# Shaping a minibinder against bacterial thioredoxin

A phenylalanine on a helix of bacterial thioredoxin marks the site studied here, with leucines and methionines nearby and polar loop residues alongside. A 90-residue minibinder meets this surface through its first and third helices.

Target sequence: MKKLLPLLIVLIVAVSCKSGSQEKSTTDSTVNASQTVVITKALFLEKVMNYEKNPQEWVYLGEKPAVIDFYADWCGPCKMIAPYLEEIAAEQKDSLIVYKLDTEAEKELAALFGIQSIPSLLFIPMEGQPQMAQGAMPKEQLMELVNTICFGK

Starting binder sequence: PSLAYREVQKAEDALNEYIGAFYIQKKLFGQVDMPYFSEIIKRKFLEYLRVKKKYLDELSEEEKKEFEENEEKAIKFLKKNGFDLSFLNQ

Predicted complex (target, then binder):
Amino acid sequence: MKKLLPLLIVLIVAVSCKSGSQEKSTTDSTVNASQTVVITKALFLEKVMNYEKNPQEWVYLGEKPAVIDFYADWCGPCKMIAPYLEEIAAEQKDSLIVYKLDTEAEKELAALFGIQSIPSLLFIPMEGQPQMAQGAMPKEQLMELVNTICFGK
Amino acid sequence: PSLAYREVQKAEDALNEYIGAFYIQKKLFGQVDMPYFSEIIKRKFLEYLRVKKKYLDELSEEEKKEFEENEEKAIKFLKKNGFDLSFLNQ
């Protein structure tokens, strides 16, 4: 005669979540590392042009052609083209560098270039003069300017 | 580098920032705000000269020569580009 006693299930306690003060710092940008480079005055003087030492001539200091995106976080059209510039930076990583210049953080650099509207895009070839384009545009038009101005095609 | 050299160089860098801005904007846009650039470059140049004079006795002869050569280059460039530098004669 075999007798099994059922397991006695002990008591439920109502679980009240204590509100714990927990500091949580989570960034949601871990999916893909950005391929663009944030530029400051110090980086600009070192990698683009030292206008403090050579203010009378354009001497590009970079090892690759560049695009500088002049933007601000409140600028809707700037946000529209930001993904295109990230894609171009990733696709062209061996032949082009894409800089991001926050006009609110870098007011001196924005003033250096006479920026009066955003987005503005500076296209920098290895040889010859840089060129400015203003306004948001489709990715295909951005690549046409990169090919023509930066790559000389 | 001495404190004197750094202070004079800082004032020179501030002047060169606006000379550079003039050059860059003229190249990119073909035109510039000449009244603006005339006023700001005059102000920065006078401040640079004031700071250099303040520290003059603390600069080496080599350092003085470096600043003088840069000044001559800046004056030549500014005159070529239509700036009135008569404030330097007063």

Every structure and effect described here comes from computational prediction, with nothing measured. Each trial mutates the parent, the best binder so far, and only improvements are carried forward.

## Trial 1: E17Q and A21V

Q: On binder helix 1, E17 touches target Y51 and the similarly charged E108, while A21 rests on target L112. Is E17Q with A21V favourable for binding?

A: Strongly unfavourable, by prediction. The binder cannot be placed reliably, so no contacts explain the loss, and neither mutation can be singled out.

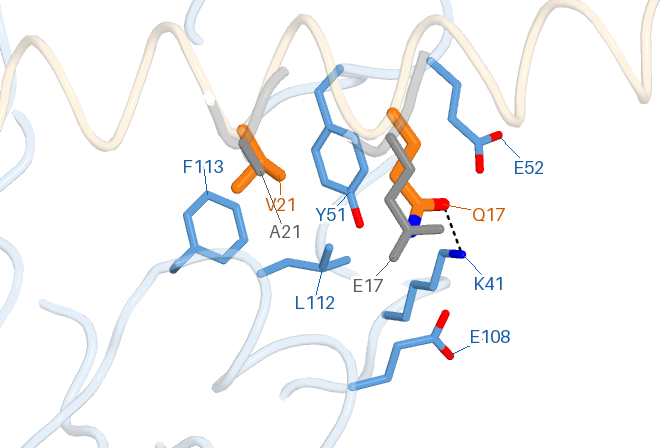
E17Q and A21V near target Y51, E108 and L112, with old side chains gray, new ones orange and target residues blue. Each close-up shows one of several predicted models, with close polar atoms joined by dashes; the discussion ignores those that don't recur across predictions.

## Trial 2: Q25A and F29W

Q: On helix 1, Q25 hydrogen-bonds to the backbone of target A111 and L112, and F29 touches target M132. Does Q25A with F29W help or harm binding?

A: It greatly harms predicted binding, leaving no trustworthy model of the complex. Alanine cannot make those hydrogen bonds and tryptophan may be too bulky; either could be responsible.

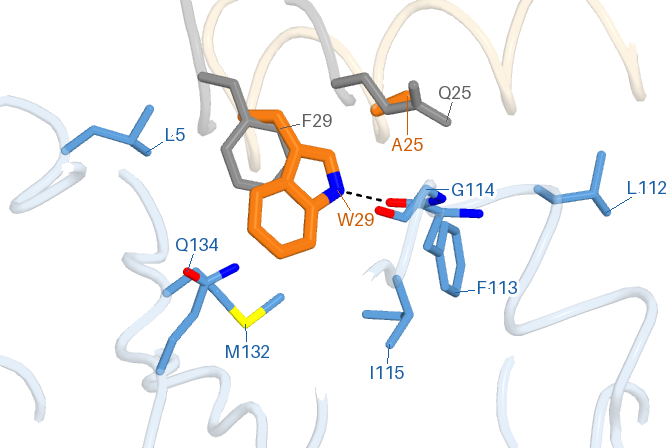
Q25A and F29W near target L112, F113, G114 and M132.

## Trial 3: A74L and F77Q

Q: On binder helix 3, A74 grazes target Q56 and F77 lies against it. Would A74L with F77Q compromise the binder's hold?

A: Yes, the predicted hold is far weaker, and the binder's placement is uncertain. Changing size and polarity together may disturb how helix 3 sits.

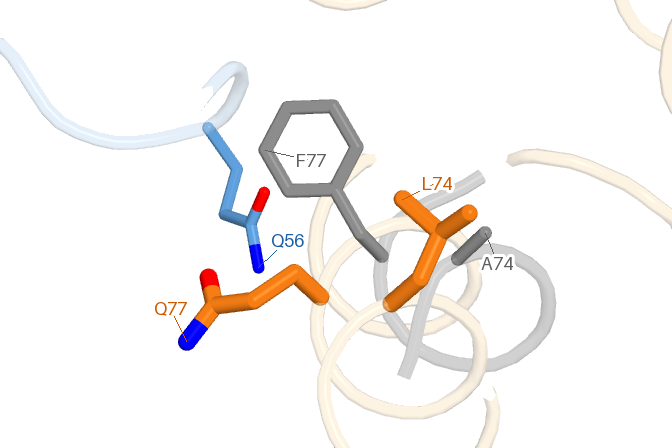
A74L and F77Q beside target Q56.

## Trial 4: F29Y

Q: Binder F29 leans on M132 in a target strand. Is F29Y, which adds a hydroxyl, favourable or unfavourable?

A: Favourable, with a large predicted gain. Y29 keeps the M132 contact and hydrogen-bonds to the backbone of target F113, which probably anchors the ring. This variant becomes the parent.

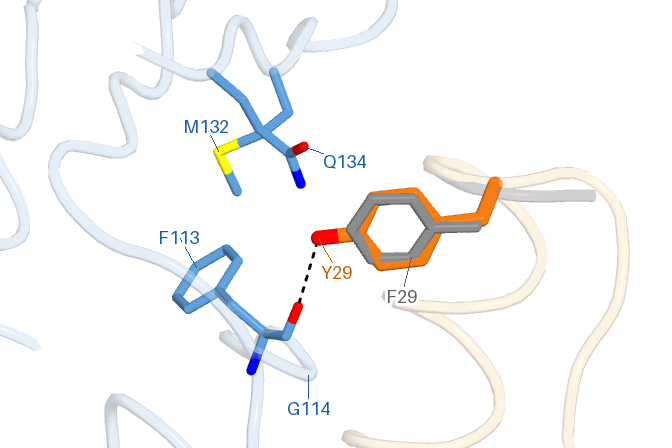
F29Y beside target F113, G114 and M132.

## Trial 5: D13Y and K27Q

Q: On helix 1, D13 touches target E52, another acid, and K27 touches target Q129. Does D13Y with K27Q help or harm?

A: It helps predicted binding. Y13 lies against target E52 and K53, and Q27 hydrogen-bonds to target Q129. Reduced repulsion, the new bond or both may explain the gain. Both mutations join F29Y in the parent.

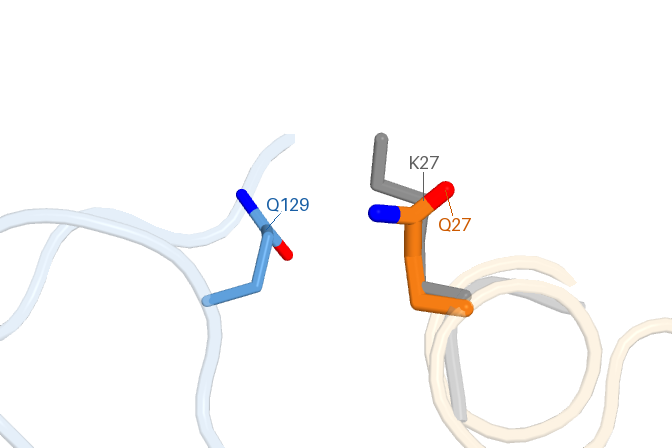
K27Q beside target Q129.

## Trial 6: A21V

Q: The methyl group of binder A21 meets target L112. Would A21V alone loosen the hold?

A: Yes, a weaker hold is expected. V21 still meets L112, but binder Q25 loses its hydrogen bond to that residue and its contact with target F113. Despite new contacts elsewhere, the branched side chain seems to push the helix out of position.

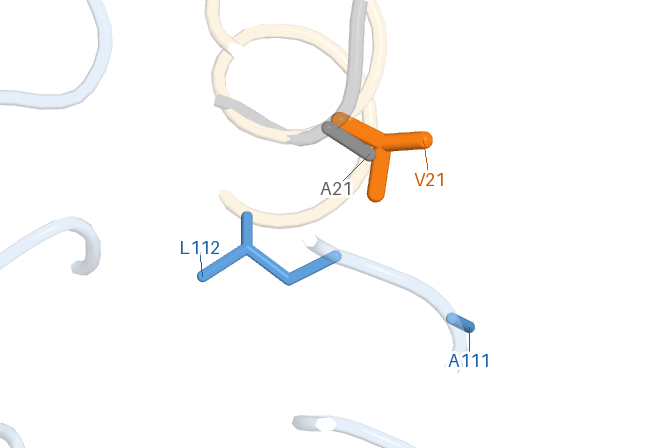
A21V beside target A111 and L112.

## Trial 7: Y13F and E17H

Q: Binder Y13 touches target E52 and K53, while E17 touches target Y51 and E108. Is Y13F with E17H favourable or unfavourable?

A: Neither; the prediction looks neutral. Both positions keep their partners, and H17 also reaches target L112. The Y13 hydroxyl appears dispensable, although opposing effects could cancel. The parent stays.

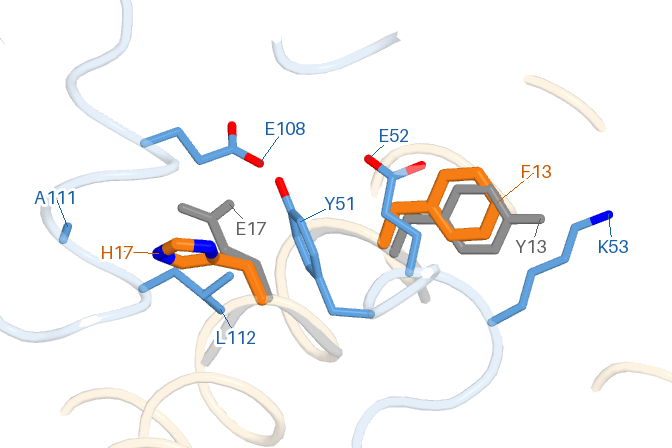
Y13F and E17H near target Y51, E52, K53 and E108.

## Trial 8: Y23F

Q: On helix 1, Y23 lies along target loop residues Q56, E57 and W58, hydrogen-bonding to the W58 backbone. Does Y23F help or harm?

A: Neither, really, as modelled. F23 loses the bond but keeps those loop contacts and adds target M49, suggesting that the ring does most of the work.

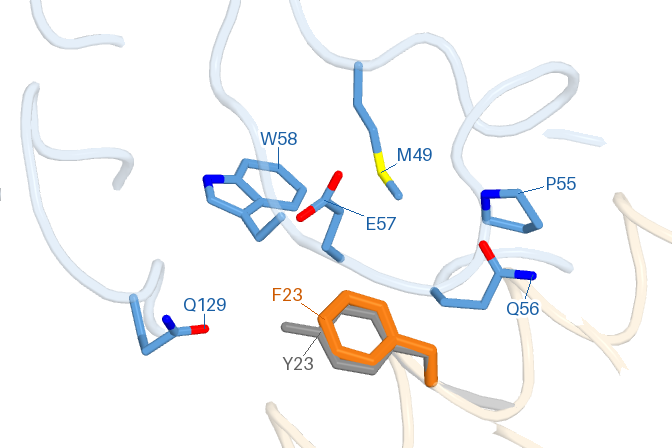
Y23F among target M49, Q56, E57 and W58.

## Trial 9: A21W and F77T

Q: Binder A21 sits against target L112, and F77 against target Q56. Would A21W with F77T compromise the hold?

A: Yes, severely, according to the prediction. W21 touches target A111 and L112, and T77 still reaches Q56, but binder Y23 loses its hydrogen bond and Q25 its contact with target F113. Crowding at 21 would fit the valine result, though losing the ring at 77 may also matter.

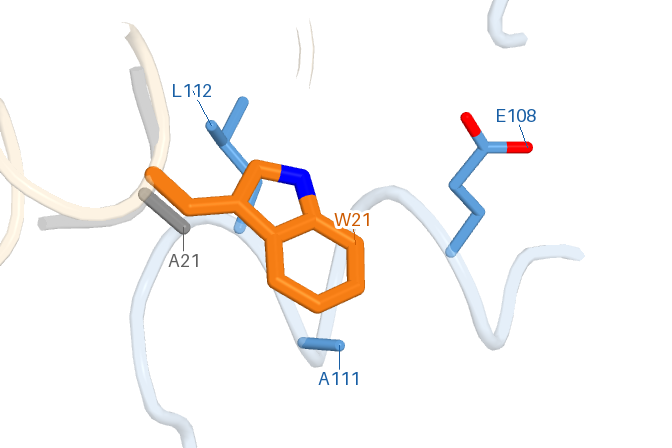
A21W near target E108, A111 and L112.

## Trial 10: E17H

Q: Binder E17 touches target Y51 and puts negative charge near target E108. Is E17H alone favourable?

A: It looks neutral for predicted binding. H17 touches target E108 and L112 but leaves Y51, and binder K73 parts from target Q56. Any relief of repulsion seems small or offset.

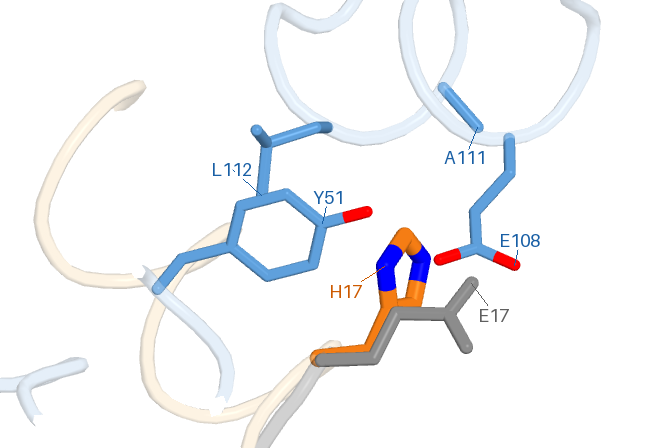
E17H near target Y51, E108 and L112.

## Trial 11: G20V and Q25F

Q: On helix 1, G20 only brushes target P55 and L112, while Q25 bonds to the backbone of target A111 and L112. Does G20V with Q25F help or harm?

A: It harms computed binding greatly. V20 meets target M49, Y51 and P55, while F25 touches only target G114, without hydrogen bonds. Binder A21 also separates from target L112. Added bulk, lost bonds or both probably shift the helix.

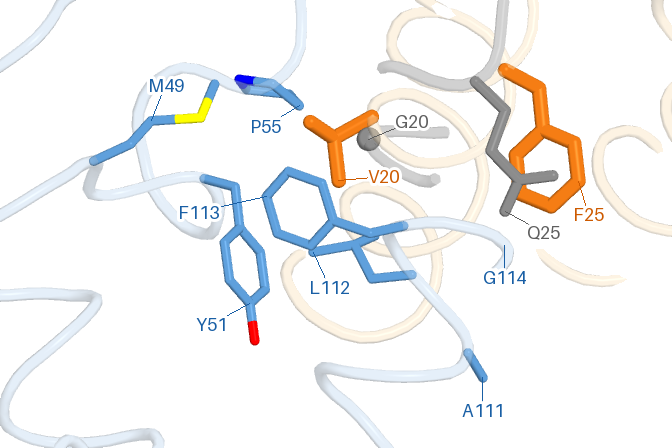
G20V and Q25F near target M49, Y51, P55, L112 and G114.

## Trial 12: G20P and L28F

Q: Binder G20 skims target P55 and L112, while L28, further along helix 1, nestles among target F113, L122, P130 and Q131. Would G20P with L28F weaken the hold?

A: Yes, the expected loss is large. P20 touches target Y51, P55 and L112. F28 keeps the leucine's partners and adds target M132, which binder Y29 no longer touches. Proline may distort the helix, or the larger ring may displace its neighbour.

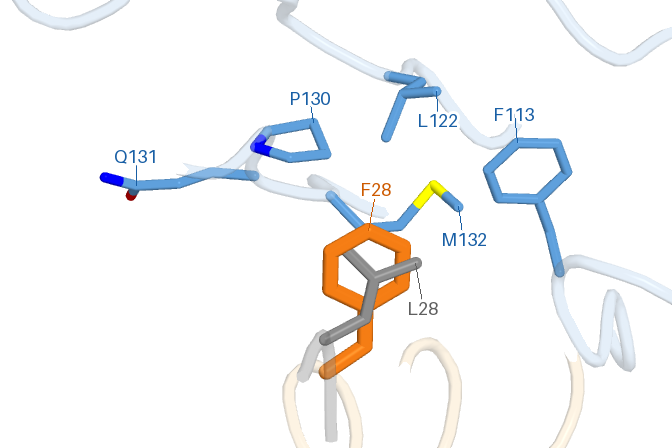
L28F among target F113, L122, P130, Q131 and M132.

## Trial 13: E17R

Q: Binder E17 lies against target Y51 and E108. Is reversing its charge with E17R favourable or unfavourable?

A: Neither; predicted binding is about the same. R17 forms salt bridges with target E52 and E108 but approaches the positive target K41. That repulsion, or the cost of shedding water, may cancel the benefit.

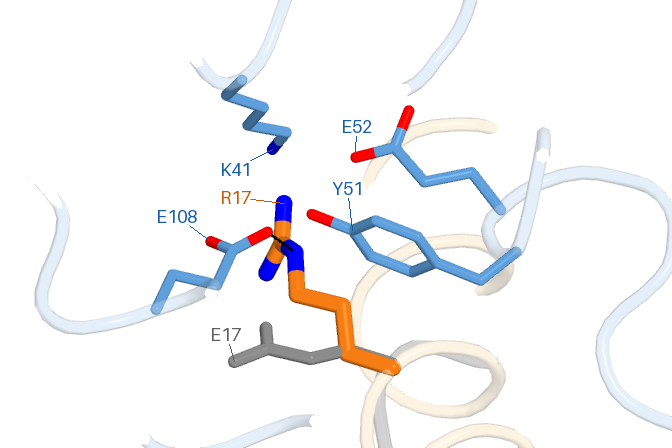
E17R among target K41, Y51, E52 and E108.

## Trial 14: Y29M and K73D

Q: Binder Y29 bonds to the target F113 backbone and touches target M132, while K73 on helix 3 touches target Q56. Does Y29M with K73D help or harm?

A: It harms modelled binding. M29 hardly reaches F113, D73 only grazes Q56, and binder L28 loses target Q131. Given trial 4, removing the tyrosine is a likely cause, though K73D may contribute.

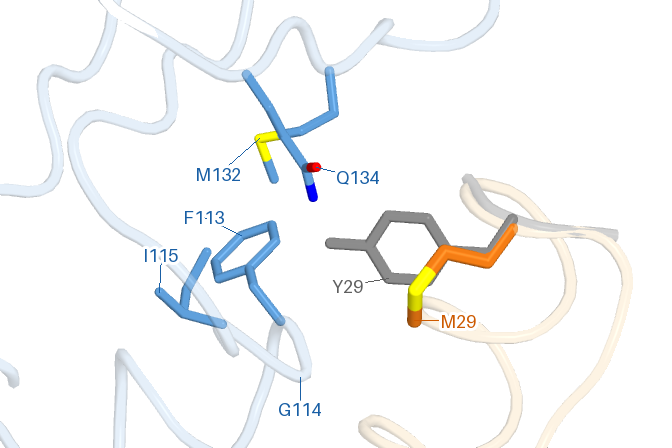
Y29M near target F113, G114 and M132.

## Trial 15: K73I

Q: Binder K73 rests against target Q56. Would K73I compromise the hold?

A: Unlikely; the predicted hold stays about the same. I73 keeps the Q56 contact, suggesting that positive charge is unnecessary here.

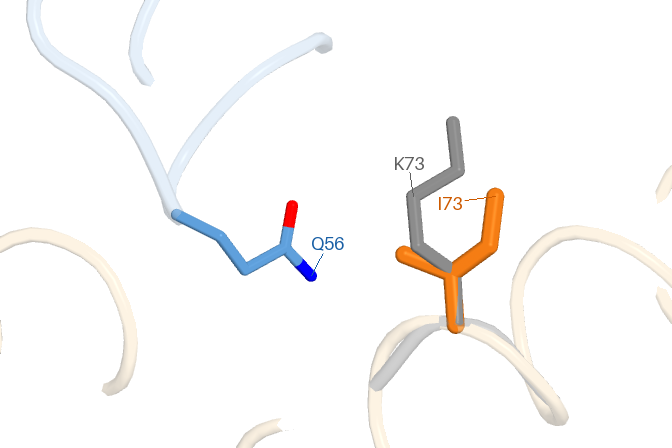
K73I beside target Q56.

## The design with D13Y, K27Q and F29Y

The best design overall comes from trial 5, and its predicted binding is far better than that of the start.

Final binder sequence: PSLAYREVQKAEYALNEYIGAFYIQKQLYGQVDMPYFSEIIKRKFLEYLRVKKKYLDELSEEEKKEFEENEEKAIKFLKKNGFDLSFLNQ

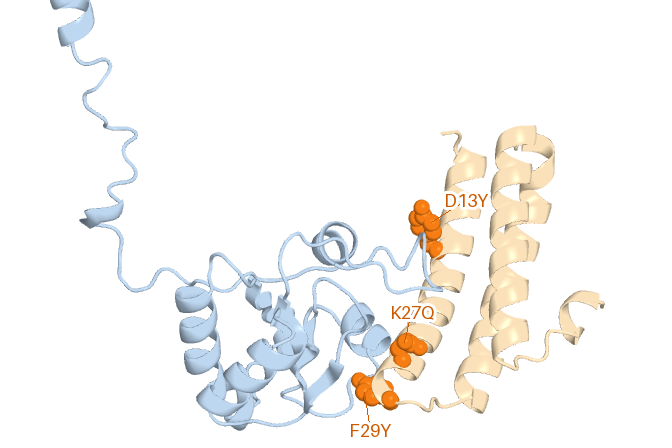
The whole final complex, with the target pale blue, the binder pale orange and the D13Y, K27Q and F29Y side chains as orange spheres.

## What this target wants from a binder

The predictions favour a helix that covers the hydrophobic patch around target L112 and F113 while hydrogen-bonding to the backbone there. Binder I24 and L28 supply the nonpolar contacts, and Q25 and Y29 the bonds, with tyrosine at 29 the clearest single gain. Along the target loop from E52 to W58, binder N16 adds a backbone bond, and either tyrosine or phenylalanine serves at 23. An aromatic residue at 13 and glutamine at 27 are favoured as a pair.

Binder position 17 accepts glutamate, histidine or arginine, and 73 accepts lysine or isoleucine. The predictions argue against enlarging A21. They also support keeping binder G20, Q25, L28, A74 and F77, though less firmly, because each is changed only alongside another mutation.